# Fitting a minibinder to a bacterial DUF985 protein

This site on a bacterial DUF985 domain-containing protein posed a problem of mixed chemistry. Aromatic rings and prolines lay among charged side chains and exposed backbone, so a binder had to cover greasy surface without stranding polar groups. All structures and outcomes here came from computation, and no affinity was measured.

Target sequence: MTDPHHDTPLPDDALRRIETLGLAPHPEGGWYRRIHTGTVPVHRPDGSERPGITLIHYLLPAGMHSAWHRVDGDEIWHYLDGDPLTLWHMGAQGTPARITLGPAARGSQANPVAVIPAGDWQAATPDGRWTLTACAVGPGFDFAGFTLLREREGGRAWLGRHAPDLLHLL

Starting 63-residue binder: DDDDDDERIERQMERFGEMLFQFQDDDKMDSKDYKKIRKRYLKLYSKKGFPRRFFIDFFFRRR

Predicted starting complex, target first:
Amino acid sequence: MTDPHHDTPLPDDALRRIETLGLAPHPEGGWYRRIHTGTVPVHRPDGSERPGITLIHYLLPAGMHSAWHRVDGDEIWHYLDGDPLTLWHMGAQGTPARITLGPAARGSQANPVAVIPAGDWQAATPDGRWTLTACAVGPGFDFAGFTLLREREGGRAWLGRHAPDLLHLL
Amino acid sequence: DDDDDDERIERQMERFGEMLFQFQDDDKMDSKDYKKIRKRYLKLYSKKGFPRRFFIDFFFRRR
């Protein structure tokens, strides 16, 4: 027996949203569609040009995670629908911080908006069947500024030293 | 056999995923080709689930 192909099928209501919102797979995991690219450009300190902001819809279903990654702009996660989402981020010192992203009206620890500073490693899992978010990045997202931790030399070892309980999110 | 077909489908899903990513990077999500390839990807996904890390690793190593 080789690889099992369907460990966690998409719930029907997640699949419907993926179809309706025109989402496609993201390299970090989950499903996304860029819905805005800002028309006012900015320059980064290294001289490269970026849109001032980009915005995506992002859906993360059970059985998937947003793999440890970093972007070179601030990222703002907005809860839109579904179950809450657990978000972690780590700066260069390797101290993980945990945020529960979820609806504002619950009266719980959930936050409807979370900010991940530029250069922080981040990862996420849905707490239930799926979570729909909108994620803005400013300066705007460019794949040249995107890094997966699992592809970085020494990244797994670094994560194992600083947050071994979160290795499953690579 | 089924393993060979599954491997072929997974490679096709990786190719489609790379194309869909490029369409989004080029801001071409309203094109007919994007919509067609995305629909085909979703059909394969409903049968096979998400592909393994190969398309992500392959794509990033080429950058």

Each round introduced several substitutions into the best binder so far, called the parent sequence, and was compared with it. Residues belong to the binder unless assigned to the target.

## The loop and third helix

Round 1 combined Phe50 to Leu, Phe55 to Tyr and Arg62 to Leu. The variant underperformed in silico and gave no reliable pose. Only Phe50 had made a steady contact, against target Met64, but the loss could not be assigned to one substitution.

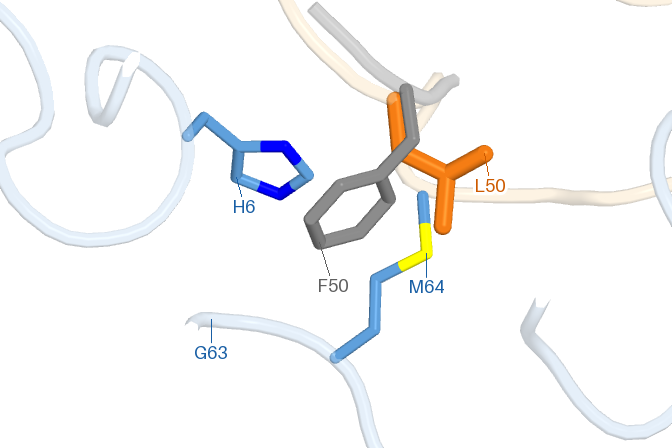
Phe50 to Leu near target His6, Gly63 and Met64, with the old side chain gray, the new one orange and target residues blue. The close-ups each come from a single predicted structure, whose polar contacts are dashed; only those that persist from model to model count as bonds in the text.

Round 2 tried Gly17 to Pro, Leu20 to Val, Lys48 to His and Phe50 to Leu. Predicted affinity was far lower, and the placement was uncertain. Leu20 had rested on target Ala24, while the backbone of Lys48 had hydrogen-bonded to target His6. Proline at 17 may also have distorted the first helix.

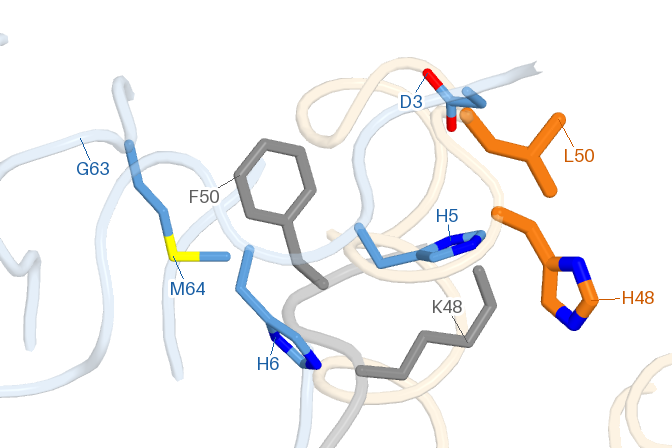
Phe50 to Leu and Lys48 to His, overlaid on the parent pose near target His6 and Met64.

In round 3, Asp27 to Glu, Arg53 to Gly and Phe59 to His made the modelled interaction much weaker. No dependable pose emerged. Histidine may have been too polar to replace Phe59 against target Phe143, or glycine may have loosened the third helix.

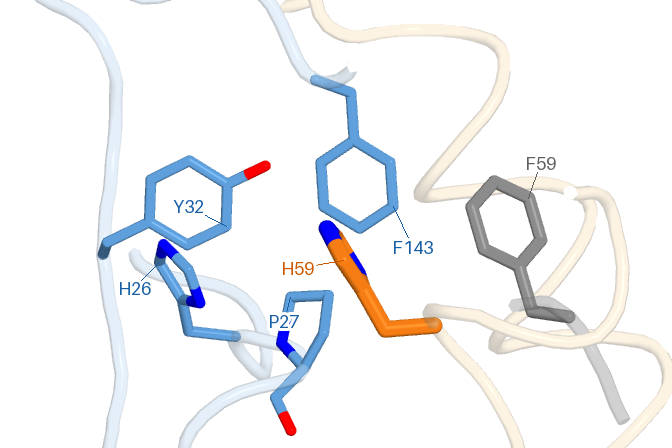
Phe59 to His, overlaid on the parent pose near target Pro27 and Phe143.

## Contacts along the first two helices

Round 4 brought Gly17 to Phe, Phe21 to Tyr and Phe60 to Ile, which were predicted to diminish binding sharply. The binder could not be placed with confidence. Gly17 had grazed target Pro25, perhaps leaving little room for a ring, and Phe21 had lain against target Pro27 and Phe143, nonpolar partners with little use for a hydroxyl.

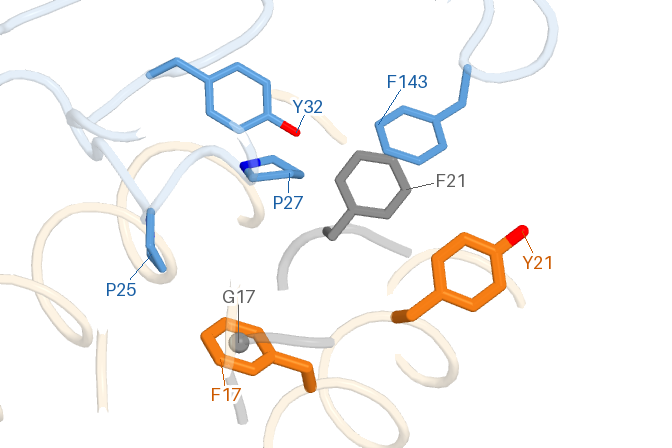
Phe21 to Tyr and Gly17 to Phe, overlaid on the parent pose near target Pro25, Pro27 and Phe143.

With Arg38 to Ala, Ile56 to Leu and Arg63 to His, round 5 had lower predicted affinity. Its pose was unresolved. Of these positions, only Arg38 had engaged the target, hydrogen-bonding to the backbone of target Ile18, Glu19 and Leu23. Alanine's methyl group could supply none of that, making it the likeliest cause.

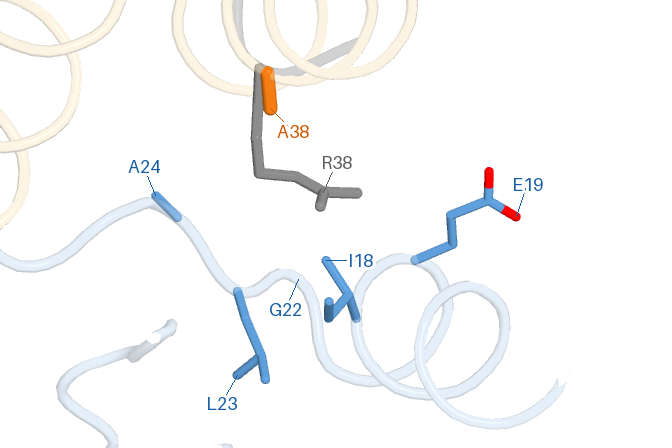
Arg38 to Ala, overlaid on the parent pose near target Ile18, Glu19 and Leu23.

Round 6 introduced Gln24 to Asn, Met29 to Thr, Leu42 to Ile and Gly49 to Pro. It outperformed the parent sequence in silico. Met29 had leaned on target Arg34, whereas Thr29 hydrogen-bonded to target Arg33, a plausible benefit of a small polar residue on this charged strand. The shorter Asn24 lost the bond to target Tyr32's backbone but still lay against that residue and bonded to target Arg34's backbone.

Ile42 kept target Trp31 while releasing target Ile18, and Pro49 had no steady contact. Elsewhere, Arg38 gained a salt bridge to target Glu19. All four substitutions were carried forward, their separate contributions unknown.

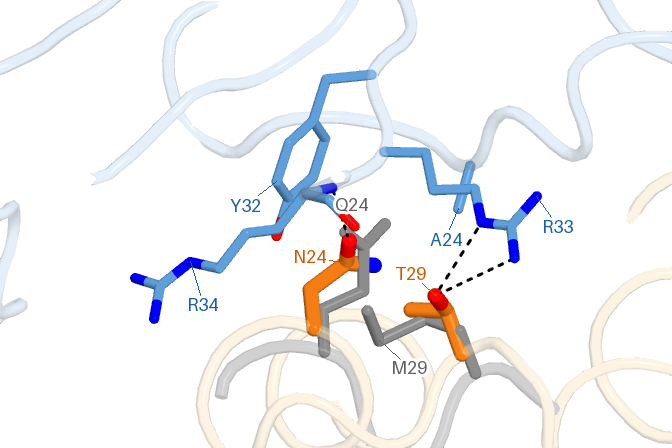
Gln24 to Asn and Met29 to Thr beside target Tyr32, Arg33 and Arg34.

Round 7 paired Asp25 with Gln and Phe60 with Arg as replacements, and the modelled interaction grew stronger. Asp25 had only brushed the target; the longer, neutral Gln25 hydrogen-bonded to target Arg34 and lay against target Phe141. Phe60 had by then settled on target Pro27, Phe146, Leu148 and Glu151, contacts that Arg60 gave up. The pose shifted, bringing Phe50 onto target Met64 and Phe54 onto target Pro25, which may have compensated. This variant became the parent sequence.

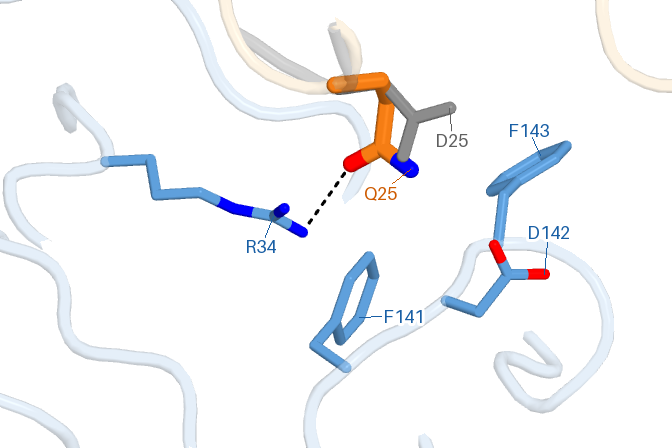
Asp25 to Gln beside target Arg34, Phe141 and Phe143.

In round 8, Thr29 to Pro, Arg38 to His, Tyr41 to Phe and Phe50 to Pro left predicted affinity about the same. Pro29 lost the hydrogen bonds to target Arg33, and Pro50 left target Met64. His38 gave up the salt bridge but still bonded to target Leu23's backbone, while Phe41 covered target Pro25 and Trp31 as tyrosine had. New packing in a shifted pose may have offset the losses. The parent sequence stayed.

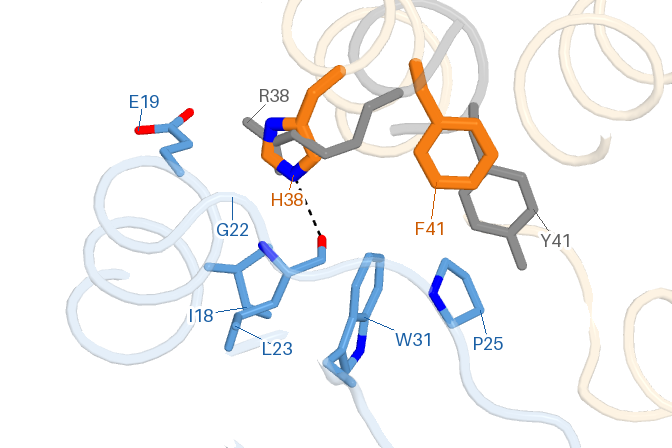
Arg38 to His and Tyr41 to Phe near target Glu19, Leu23, Pro25 and Trp31.

Round 9 tested Phe21 to Tyr and Asp30 to Glu, a pair predicted to diminish binding. Glu30 preserved the salt bridge to target Arg33. Tyr21 retained target Pro27 but lost target Phe143, and Gln25 no longer bonded to target Arg34. The added hydroxyl may have disturbed that aromatic packing.

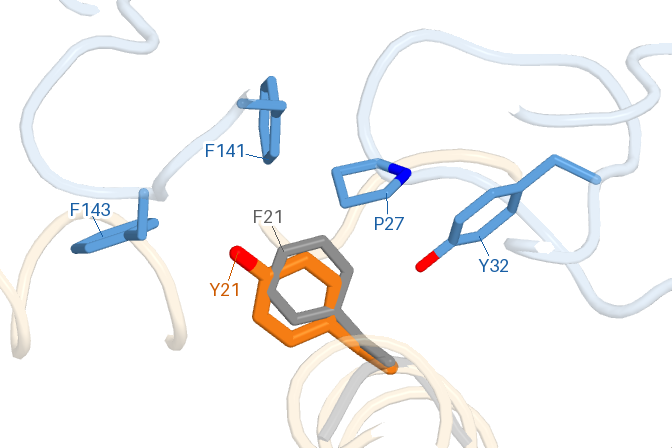
Phe21 to Tyr among target Pro27, Tyr32 and Phe143.

Round 10 combined Phe21 to Tyr with Arg38 to Lys and underperformed badly in silico. There was no trustworthy pose. Lysine kept the charge but lacked the flat, hydrogen-bonding group shared by arginine and histidine. That may have mattered against the target's backbone, compounding any cost of Tyr21.

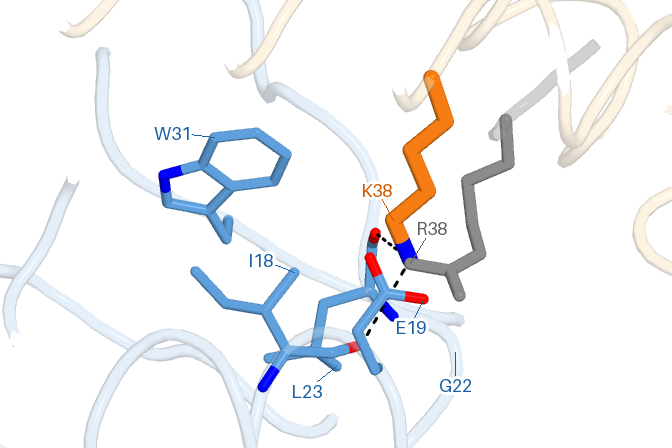
Arg38 to Lys near target Ile18, Glu19 and Leu23.

## Polar edges and aromatic packing

Round 11 made Arg38 to His, Phe58 to Leu, Arg62 to Asn and Arg63 to Asn. The modelled interaction was essentially unchanged. His38 again bonded to target Leu23's backbone. As the pose shifted, positions 58 and 62 released target Phe143, but Asn63 and Gln25 reached it, possibly balancing the loss. Asn63 also traded a salt bridge with target Glu151 for a bond to target Ala144's backbone. Nothing was carried forward.

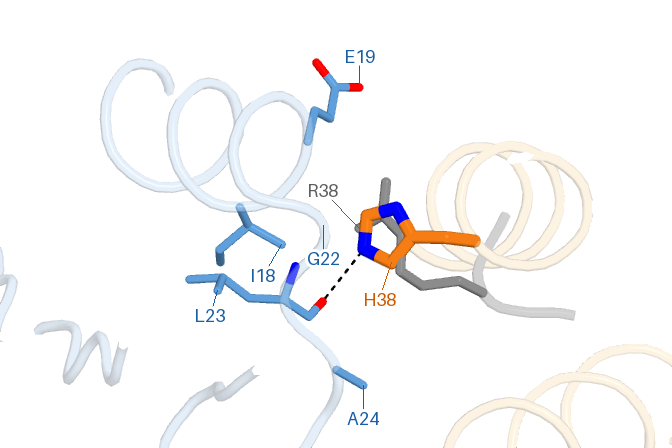
Arg38 to His beside target Glu19, Gly22 and Leu23.

Round 12 comprised Leu20 to Val, Gln25 to Ser, Pro49 to Ile and Arg63 to Lys. Predicted affinity fell steeply. Val20 only skimmed target Ala24, and Ser25 lost the bond to target Arg34 and the contact with target Phe141, suggesting that both were too short. Lys63 dropped the salt bridge to target Glu151, and the shifted pose pulled Phe21 off target Pro27.

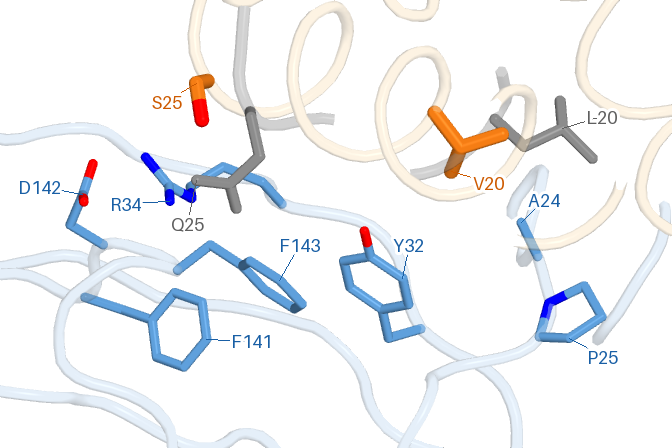
Gln25 to Ser and Leu20 to Val near target Ala24, Arg34 and Phe141.

In round 13, Asn24 to Phe, Gln25 to Ile, Tyr34 to Leu and Phe58 to Tyr greatly weakened the modelled interaction. No credible pose remained. The first three removed side chains suited to hydrogen bonding, where the parent sequence had bonded to target Arg34 and, through Tyr34, to target Gly22's backbone. Nonpolar replacements probably left those groups without partners.

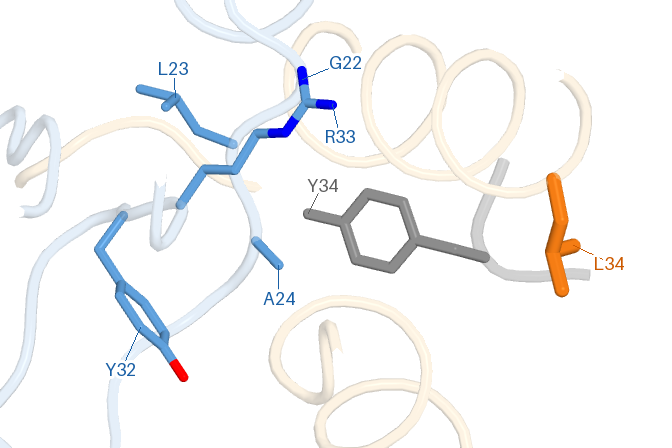
Tyr34 to Leu, overlaid on the parent pose near target Gly22 and Ala24.

Round 14, with Asn24 to Trp and Phe54 to Asn, was predicted to diminish binding severely. The arrangement of the complex was uncertain. Tryptophan may have crowded target Tyr32 and Arg34, while asparagine removed a ring that had covered target Pro25, His26, Pro27 and Gly29.

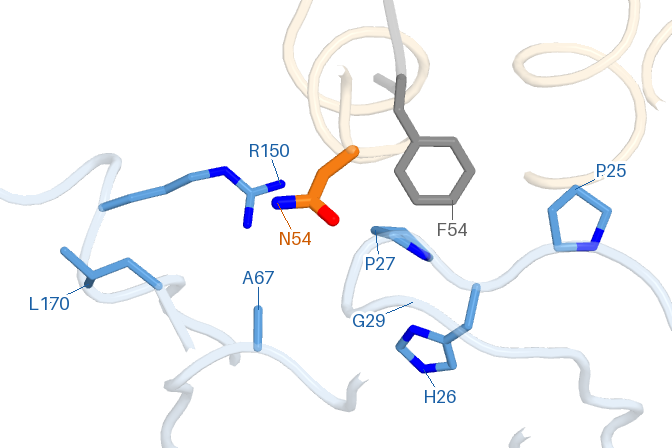
Phe54 to Asn near target Pro25, His26, Pro27 and Gly29.

Round 15 introduced Tyr41 to Phe, Phe59 to Tyr and Arg62 to Leu, which were predicted to boost binding. Phe41 stayed on target Pro25 and Trp31. Tyr59 kept its predecessor's contacts with target Pro27, Phe143, Phe146, Leu148 and Glu151. Leu62 exchanged arginine's bonds to the target backbone for packing on target Pro27, while retaining target Phe143, and Phe50 reached target Trp31.

Better nonpolar coverage was a plausible explanation, although Leu62 had also appeared in round 1's weaker prediction, so its value may have depended on context. All three substitutions entered the parent sequence.

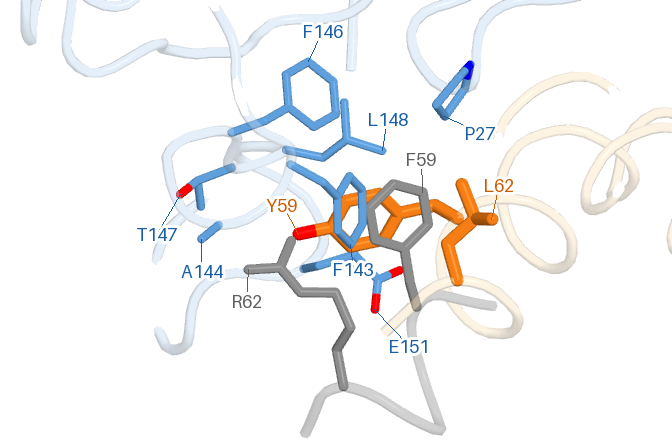
Phe59 to Tyr and Arg62 to Leu near target Pro27, Phe143, Phe146 and Glu151.

Round 16 tried Asn24 to Tyr and Tyr45 to Ile, and predicted affinity was much lower. No firm pose was found. Position 24 again received a bulky ring, though never in isolation, and isoleucine may have failed to span target Leu10 and Trp31 as Tyr45 had.

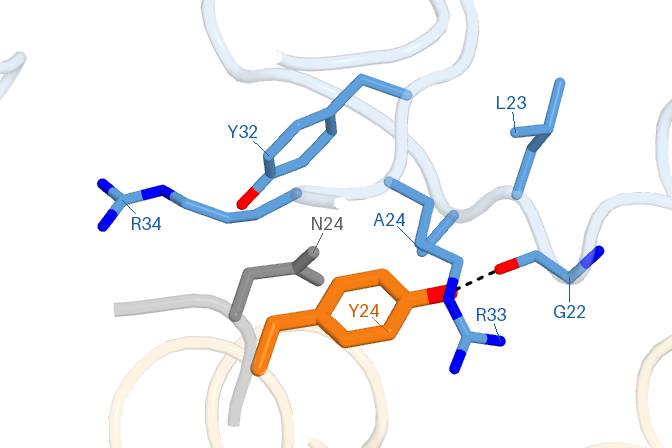
Asn24 to Tyr beside target Tyr32, Arg33 and Arg34.

In round 17, Asp30 to Glu and Tyr34 to Arg underperformed by a wide margin in silico. The pose was unreliable. Glu30 had preserved its salt bridge in round 9, so suspicion fell more on losing Tyr34, which had both bonded to target Gly22's backbone and rested on target Ala24.

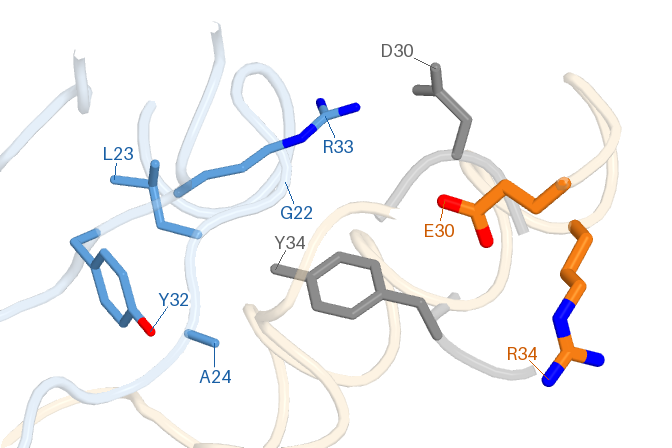
Tyr34 to Arg and Asp30 to Glu, overlaid on the parent pose near target Gly22, Ala24 and Arg33.

## What the target asks of a binder

The best design came from round 15 and included the substitutions of rounds 6 and 7. It far outperformed the starting binder in silico, with a confidently modelled interface.

Final sequence: DDDDDDERIERQMERFGEMLFQFNQDDKTDSKDYKKIRKRFIKLYSKKPFPRRFFIDFYRRLR

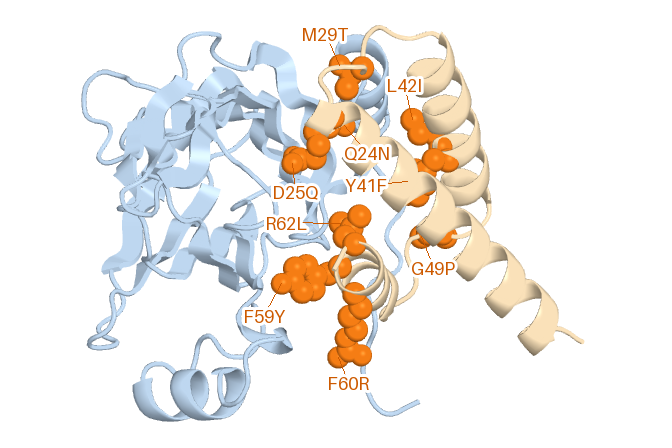
The final complex, with the target pale blue, the binder pale orange and side chains differing from the start shown as orange spheres.

The predictions favored broad nonpolar coverage. Phe21, Tyr59 and Leu62 gathered around target Pro27 and Phe143, while Phe41, Ile42, Tyr45 and Phe50 covered target Trp31. Leu20 reached target Ala24.

Along the target's Tyr32 to Arg34 strand, they favored polar side chains of suitable length: compact Asn24, longer Gln25, and Thr29 and Asp30 facing target Arg33. The target backbone from Ile18 to Leu23 suited flat hydrogen-bonding groups, with tyrosine at binder position 34 and arginine, or possibly histidine, at 38.

Predicted losses accompanied bulky rings at 24, tyrosine at 21, valine at 20, serine or isoleucine at 25, leucine or arginine at 34, and alanine or lysine at 38. Each was tested alongside other substitutions, so these were tentative choices to avoid, with the repeated patterns at 21 and 24 the best supported.